User: Which target is this, and what does the binder start from?

Model: The target is a globin domain-containing protein, a member of a largely helical protein family. All structures and outcomes here are computed, not measured, so whether any design really binds is unknown.

Target sequence: MDLHRIALLRDSFGRLAPIAEPAAALFYRRLMEMDPSTRPLFARTDMAAQGVKLMQALGMAIATLERAEQLLPKLREMAQRHVAYGVQREHYASVGAALLWTLGKGLGDGFTPEVEDAWAEAYAILADVMMDAAYCVRAA

Starting design: QKEKEIKEFLKTLSKKDAEFAEKEFKKYEKTKDFAAFLENARKNLKPRDYANFLIFAFYLYPEEGLEYFKKIN

Predicted structure:
């Protein structure tokens, strides 16, 4: 992922931060609409707590991408191995679609095609990392 | 080194917020409590500064951050 796209992520994430709680509400509502199997996971969690989790997830995502320029060969090898697992891929698609929709709503005109493409690439990388982490824990 | 990167990050903040953040980095190095580290930043930094702090914290402490994130998700 190139440095220009990373800069777009950092700027748009910073612009999302002041509206983190309503953005999280939009994100989880959209996710539950797209993937009803997720509804029980959010029945007991308040929206402020979900806003904190969303910000932490996005912050970790961008940090990982900044390190990934140094670790890309290993991340690609791991992603290739985890394509063979097949498990939970449709859930990651739903999360990605909900995230992009939420960013569009939250950032308005600031969600340009360039910014959208940057987040789409970031999410693809993040989804692969998340699948790697979950599978490595199970396999260990 | 981490100290150099922390100083560069602190330059992006107001003087007051840089003093706060510097104390939080020192506290984290002693306690290793990543949850408190992030929560104190959330409570005391402006939203955009908090966003940048999150990126930097996970960047600086990647193993600790990943382990923390797995525990809460």
């Amino acid at each position: 992922m190139d440095l220009h796209r990373i800069a777009l992520l950092r700027d748009s994430f910073g612009r999302l931060a002041p509206i983190a709680e309503p953005a999280a509400a939009l994100f989880y509502r959209r996710l539950m609409e797209m993937d009803p199997s997720t509804r029980p996971l959010f029945a007991r969690t308040d929206m402020a707590a979900q806003g904190v989790k969303l910000m932490q997830a996005l912050g970790m995502a961008i940090a990982t991408l900044e390190r990934a320029e140094q670790l890309l060969p290993k991340l690609r090898e791991m992603a290739q191995r985890h394509v063979a697992y097949g498990v939970q891929r449709e859930h990651y698609a739903s999360v990605g679609a909900a995230l992009l929709w939420t960013l569009g709503k939250g950032l308005g005109d600031g969600f340009t095609p360039e910014v959208e493409d940057a987040w789409a690439e970031a999410y693809a990388i993040l989804a692969d990392v998340m699948m790697d982490a979950a599978y490595c824990v199970r396999a260990a | 080194q981490k100290e150099k990167e922390i100083k560069e990050f602190l330059k992006t903040l107001s003087k007051k917020d840089a003093e706060f953040a510097e104390k939080e980095f020192k506290k984290y190095e002693k306690t290793k409590d990543f949850a408190a580290f992030l929560e104190n930043a959330r409570k005391n930094l402006k939203p955009r500064d908090y966003a940048n702090f999150l990126i930097f914290a996970f960047y600086l402490y990647p193993e600790e951050g990943l382990e923390y994130f797995k525990k809460i998700n």

User: How does the starting design sit on it?

Model: The binder is a 73-residue minibinder that uses its helices 3, 4 and 5. Helix 4 supplies the centre: binder A51 and I55 pack on target F13, with I55 also reaching R10, I62 and A63, while binder L54 and F58 cover target M55, Q56 and M60. At one edge, binder R48 forms a salt bridge with target D11. On helix 5, binder F69 packs on target A57, M60 and M130, and binder Y68 hydrogen-bonds to target Q56. This design is the first current lead.

User: Consider F69->Y/I72->E, both on binder helix 5. How does that design fare?

Model: It is disfavored by the calculation, so the current lead stays. Binder F69 packs on target A57, M60 and M130; Y69 keeps the first two and loses M130. Binder I72 has only a faint contact with target K53 and Q56, and E72 keeps just a trace at K53. A likely reason is that the tyrosine hydroxyl adds polarity against a greasy patch, though the two replacements aren't separated.

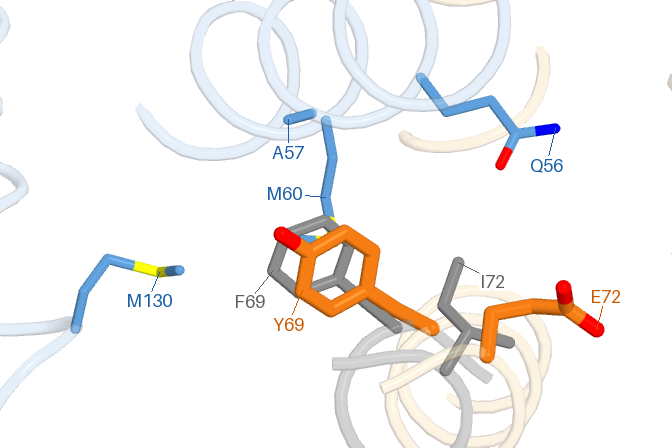
Close-up of F69->Y/I72->E, with the old side chains gray, the new ones orange and target residues Q56, A57, M60 and M130 blue. The close-ups each come from a single predicted structure, whose polar contacts are dashed; the text counts only contacts that most of the models share.

User: What about R42->K on helix 3 with L54->M on helix 4?

Model: This pair is predicted to be very harmful, and the current lead is kept. Before the change, binder R42 packs on target V52, and binder L54 packs on target M55 and Q56. Afterwards the model finds no dependable placement for the binder, so there are no new contacts to compare. Both replacements look conservative, and the contacts don't say which one matters.

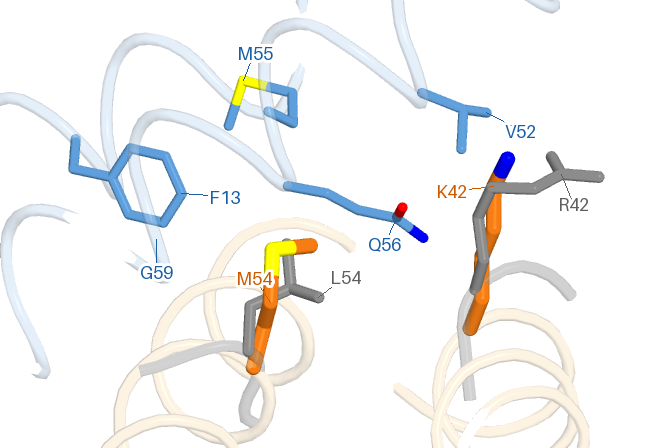
Close-up of R42->K/L54->M, with target residues F13, V52, M55, Q56 and G59.

User: And L66->F/F69->M, both on helix 5?

Model: The calculation favors this design, and it becomes the current lead. Binder L66 hardly reaches target M60, whereas F66 packs on target M78. Binder M69 still covers target A57 and M60, giving up M130 but gaining Q56. The larger aromatic at 66 probably fills space that leucine leaves open, but the gain belongs to the pair.

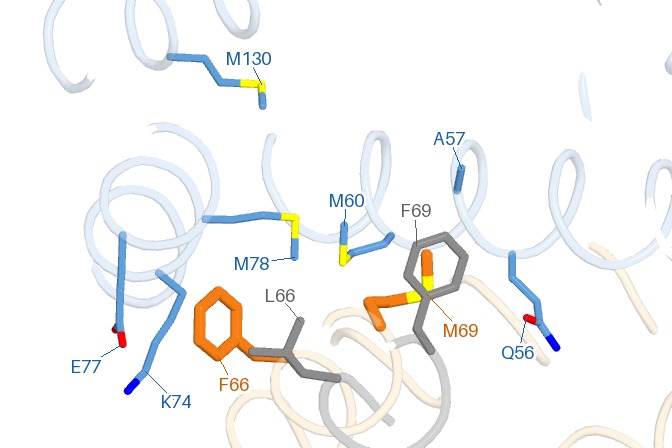
Close-up of L66->F/F69->M, with target residues Q56, A57, M60, K74, E77, M78 and M130.

User: Starting from that lead, what do P62->V, M69->N and K70->Q do together on helix 5?

Model: They make the design less likely to bind, by the model, so it isn't carried forward. Binder V62 holds the same contact with target L71 that P62 has. Q70 gains packing on target R81, where K70 has no steady partner. The visible loss is at 69: M69 packs on target Q56, A57 and M60, but N69 keeps only M60. A short polar side chain seems a poor substitute for a long greasy one here.

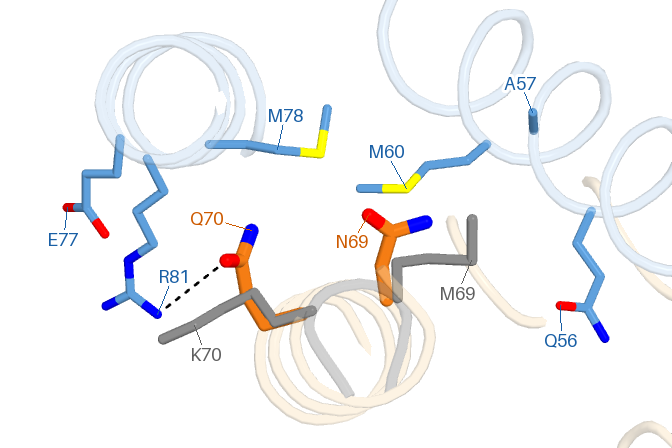
Close-up of M69->N and K70->Q, with target residues Q56, A57, M60, E77, M78 and R81.

User: How about Y61->F, in the loop before helix 5, with K70->D?

Model: The pair is predicted to be harmless, neither better nor worse in any clear way, and the current lead stays in place. Position 61 has no steady target contact with either residue. At 70, the lysine has no steady partner, while D70 packs on target R81 and forms a salt bridge with it, as opposite charges can. Binder F66 also picks up target M60 and L71. These added contacts bring no predicted gain in this combination.

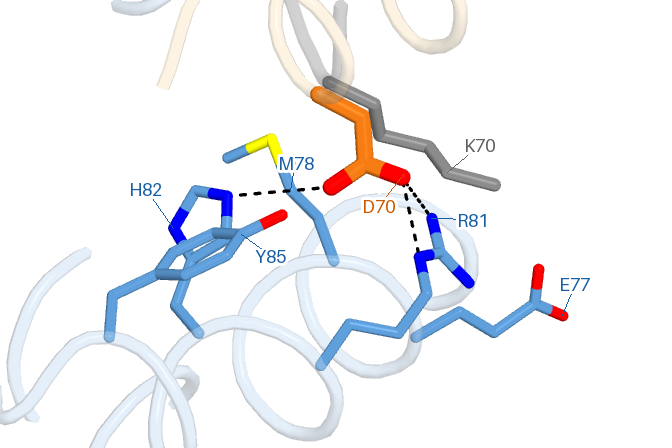
Close-up of K70->D, with target residues E77, M78, R81, H82 and Y85.

User: Now three on helix 4: A51->V, I55->L and L60->V.

Model: That design is strongly disfavored by the calculation, and the current lead remains. Binder A51 packs on target F13; V51 touches F13, G14 and A17. Binder L55 keeps target R10, F13 and I62, trading A63 for G59. Position 60 has no steady target contact before or after. Binder Y50 loses its packing on target M55, but most contacts survive or grow, so they don't really explain so large a drop. Extra bulk at 51 may fit badly.

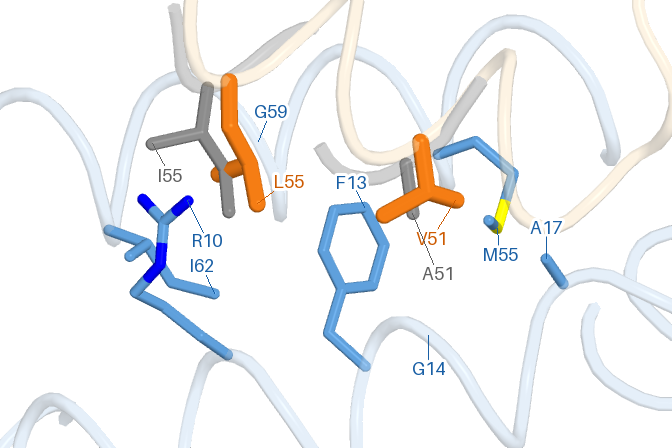
Close-up of A51->V/I55->L, with target residues R10, F13, G14, A17, M55, G59 and I62.

User: Suppose helix 4 takes A51->I and L54->E instead.

Model: The model rates this design far less likely to bind, and it is set aside. In the current lead, binder A51 sits against target F13 and binder L54 against target M55 and Q56. With both replaced, no reliable pose emerges. One plausible cause is the negative charge of E54 where a greasy leucine had met a methionine, but the larger I51 changes at the same time.

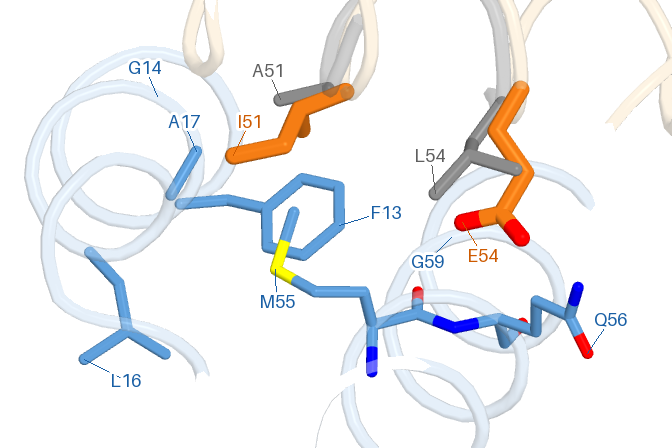
Close-up of A51->I/L54->E laid onto the earlier design's pose, with target residues F13, G14, L16, A17, M55, Q56 and G59.

User: What happens with R42->E on helix 3 plus A51->S and F58->I on helix 4?

Model: The trio is predicted to destabilize the complex severely, so the current lead doesn't change. It replaces three contacting residues: R42 on target V52, A51 on target F13, and F58 on target Q56 and M60. The predicted placement is too uncertain to read new contacts from. Reversed charge at 42, added polarity at 51 and a lost aromatic ring at 58 could each contribute, and nothing here separates them.

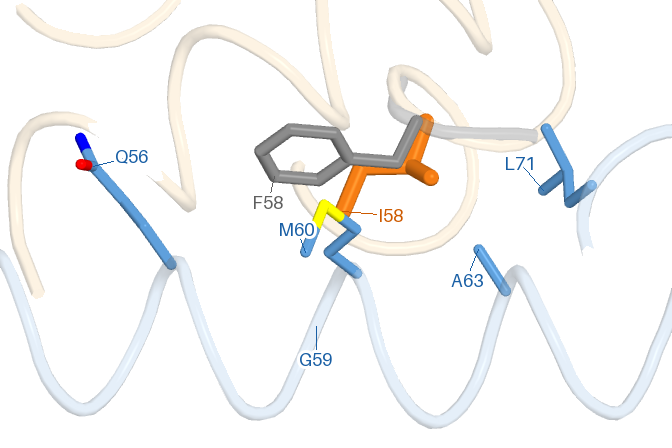
Close-up of F58->I laid onto the earlier design's pose, with target residues Q56, G59, M60, A63 and L71.

User: Try Y28->F/E29->L on helix 2, along with K70->D on helix 5.

Model: This combination is predicted to be helpful and becomes the current lead. Binder positions 28 and 29 have no steady target contact in either form, so any effect they have must be indirect. D70 packs on target M78 and H82, forms a salt bridge with target R81 and hydrogen-bonds to H82. Its negative charge suits the positive R81. Even so, K70->D beside Y61->F made no clear difference, so D70 can't be given sole credit.

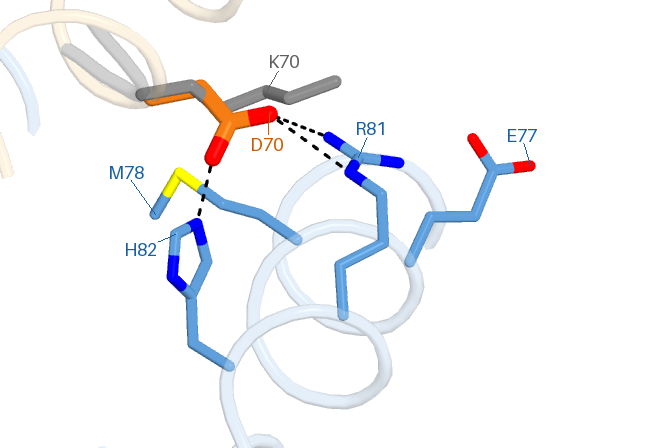
Close-up of K70->D, with target residues E77, M78, R81 and H82.

User: From this lead, what about P62->N/F66->L on helix 5?

Model: The calculation disfavors it, and the lead is retained. Binder N62 still packs on target L71, as P62 does. Binder F66 packs on target M60, K74 and L75; L66 keeps M60 and K74 but swaps L75 for L71. Binder I72 even gains packing on target K53 and a hydrogen bond to it from its own backbone. With contacts largely maintained, the cause is unclear, though losing the aromatic ring at 66 is a candidate.

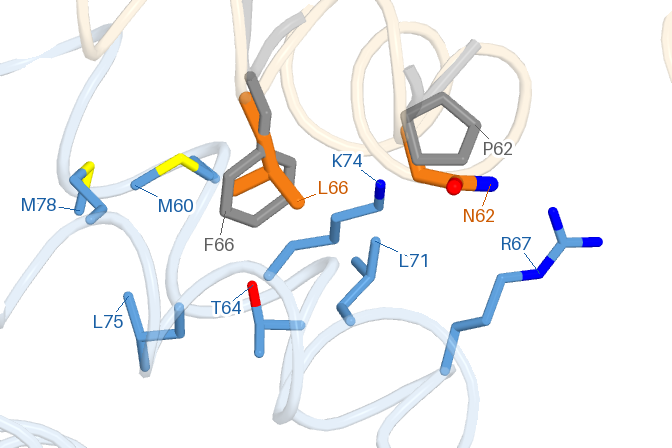
Close-up of P62->N/F66->L, with target residues M60, T64, R67, L71, K74, L75 and M78.

User: And P62->L with D70->A?

Model: By the model, this design is much less likely to bind, so it goes no further. Binder L62 makes only weak contact with target M60, T64, L71 and K74, in place of proline's firmer packing on L71. A70 has no steady target contact, so the salt bridge with target R81 and the hydrogen bond to H82 both vanish. Binder E63 also loses its salt bridge with target K74, and binder Y59 its backbone hydrogen bond to target R67. Alanine has no charge to offer R81, which probably accounts for part of the drop.

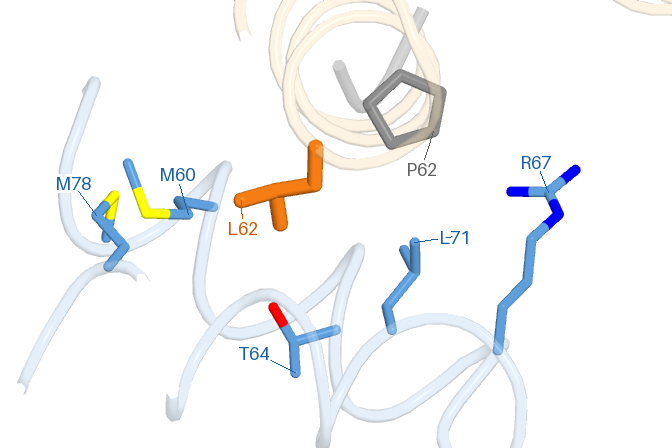
Close-up of P62->L, with target residues M60, T64, R67, L71 and M78.

User: How does A51->L/Y59->N/F66->Q do, with the first two on helix 4 and the third on helix 5?

Model: It is predicted to be highly damaging, and the current lead holds. Binder L51 reaches beyond target F13 to L16 and A17. N59 keeps packing on target R67 and hydrogen-bonds to E66, but the backbone hydrogen bond to R67 is gone. Q66 retains only target K74, losing M60 and L75. Polar glutamine is probably a poor match for those greasy neighbors, though three replacements share the result.

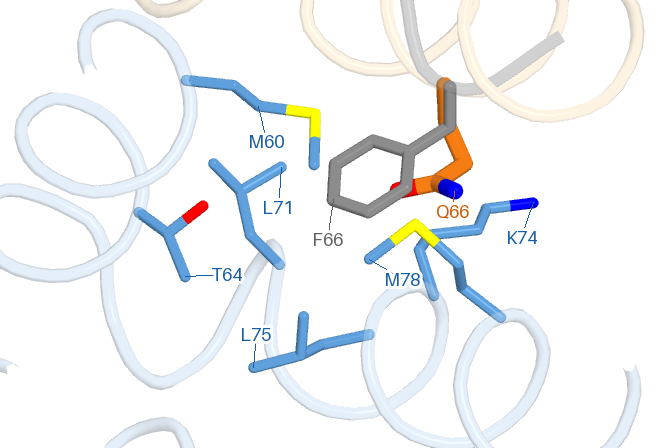
Close-up of F66->Q, with target residues M60, T64, L71, K74, L75 and M78.

User: What of Y50->F and F58->L on helix 4 with I72->K on helix 5?

Model: The calculation comes out heavily against this design, leaving the current lead in place. Binder F50 still packs on target M55. L58 stays on target M60 but exchanges Q56 for G59, and K72 packs on target K53, where I72 only grazed Q56. Two lysines meeting bring like charges together, which is a plausible penalty; the smaller, non-aromatic L58 may be another.

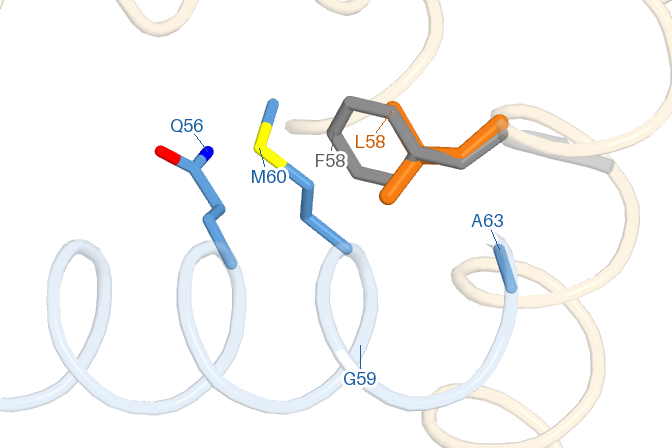
Close-up of F58->L, with target residues Q56, G59, M60 and A63.

User: Would F66->L, M69->F and D70->K work together on helix 5?

Model: The model predicts a strongly destabilized complex, and the current lead stands. Binder L66 has only a slight contact with target M60, against F66's packing on M60, K74 and L75. F69 covers the same target residues as M69: Q56, A57 and M60. K70 moves to target V137, abandoning R81, H82 and M78. Lysine can't form a salt bridge with the like-charged R81, a likely part of the loss.

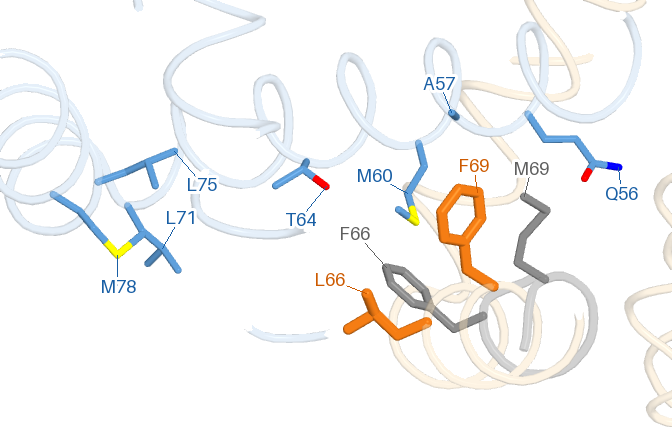
Close-up of F66->L/M69->F, with target residues Q56, A57, M60, T64, L71, L75 and M78.

User: Then E63->N/D70->E, also on helix 5?

Model: No clear change is predicted, so the current lead is kept. Binder E63 has a salt bridge with target K74, and N63 replaces it with a hydrogen bond. E70 keeps the salt bridge with target R81 and the packing on M78 and H82, but not the hydrogen bond to H82. Retaining the negative charge at 70 may be why this design holds up.

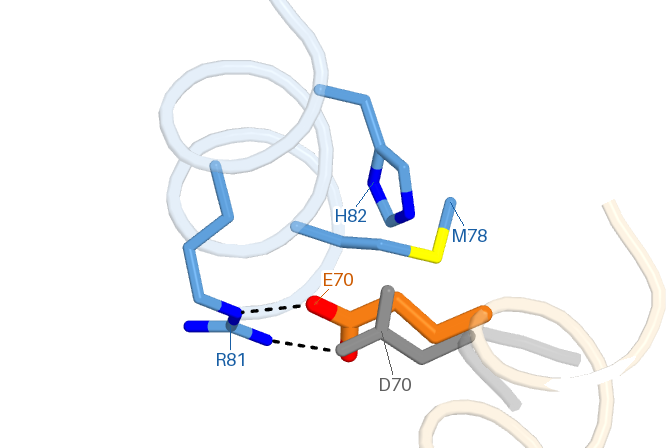
Close-up of D70->E, with target residues M78, R81 and H82.

User: What about L54->S and F58->M on helix 4 with D70->I on helix 5?

Model: This one is predicted to be severely harmful, and it doesn't displace the current lead. Binder S54 leaves target M55 and Q56 for a faint contact with F13, and binder Y50 also loses M55. M58 keeps both of F58's partners, target Q56 and M60. I70 still packs on target M78 and H82 but has no charge for R81. Small, polar serine probably can't replace leucine's greasy packing.

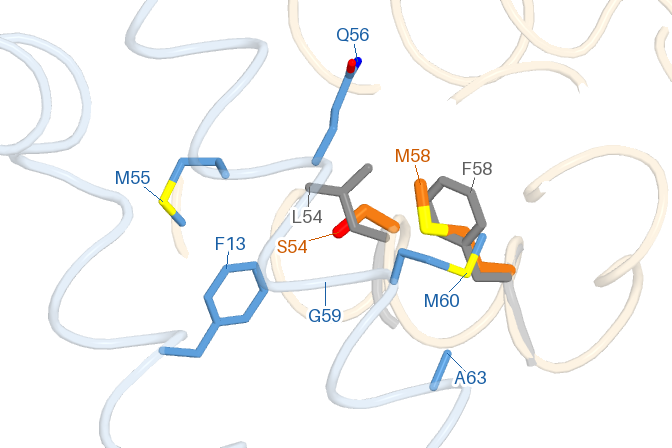
Close-up of L54->S/F58->M, with target residues F13, M55, Q56, G59, M60 and A63.

User: And I55->L/F58->L, both on helix 4?

Model: The pair is disfavored by the calculation, and the current lead is unchanged. Binder L55 holds target R10, F13 and I62 but trades A63 for G59; L58 keeps target M60 and trades Q56 for G59. Binder Y50 loses target M55, and binder Y59 loses E66. Leucine is as greasy as isoleucine, so shape may matter at 55, while 58 loses an aromatic ring.

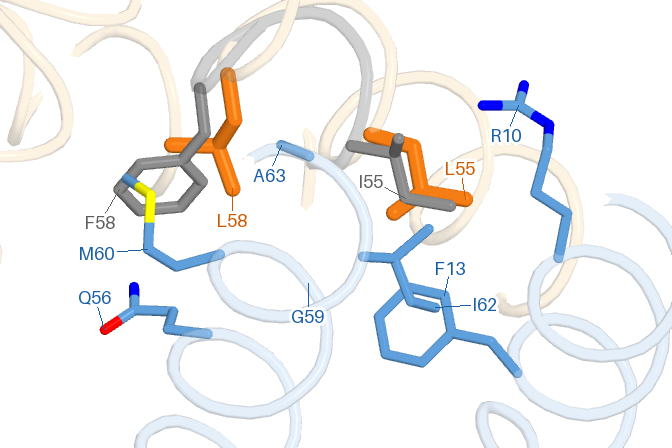
Close-up of I55->L/F58->L, with target residues R10, F13, Q56, G59, M60, I62 and A63.

User: Which design ends up as the overall best?

Model: It is the one that added Y28->F/E29->L/K70->D to L66->F/F69->M. The calculation favors it over the starting design by a large margin.

Final design: QKEKEIKEFLKTLSKKDAEFAEKEFKKFLKTKDFAAFLENARKNLKPRDYANFLIFAFYLYPEEGFEYMDKIN

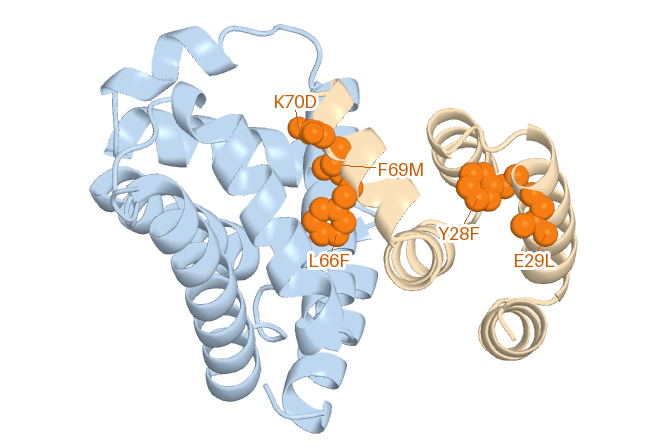
The whole final complex, with the target pale blue, the binder pale orange and the side chains that differ from the start shown as orange spheres.

User: So what does this target want from a binder?

Model: The predictions favor a greasy helix 4 with charged contacts around it. Keep A51 small and nonpolar against target F13: valine, isoleucine, leucine and serine all appear in strongly disfavored designs, though never alone. Keep L54 on target M55 and Q56, since methionine, glutamate and serine all sit in very poor designs. I55 and the aromatic F58 also look worth keeping, with the same caution about shared edits.

On helix 5, the predictions favor a large aromatic at 66, near target M60, K74 and L75, and a long, flexible methionine at 69 over target Q56, A57 and M60. Tyrosine and asparagine at 69 both appear in disfavored designs. Position 70 suits a negative charge facing target R81: aspartate and glutamate hold up, while alanine, lysine and isoleucine occur in much worse designs. Proline at 62 is the safer choice, and R42 is best left alone, although neither is tested in isolation.

Avoid polar side chains on the greasy patch, positive charge near target R81 or K53, and the assumption that more contacts mean a better design. Several disfavored designs gain contacts, so fit seems to count as well.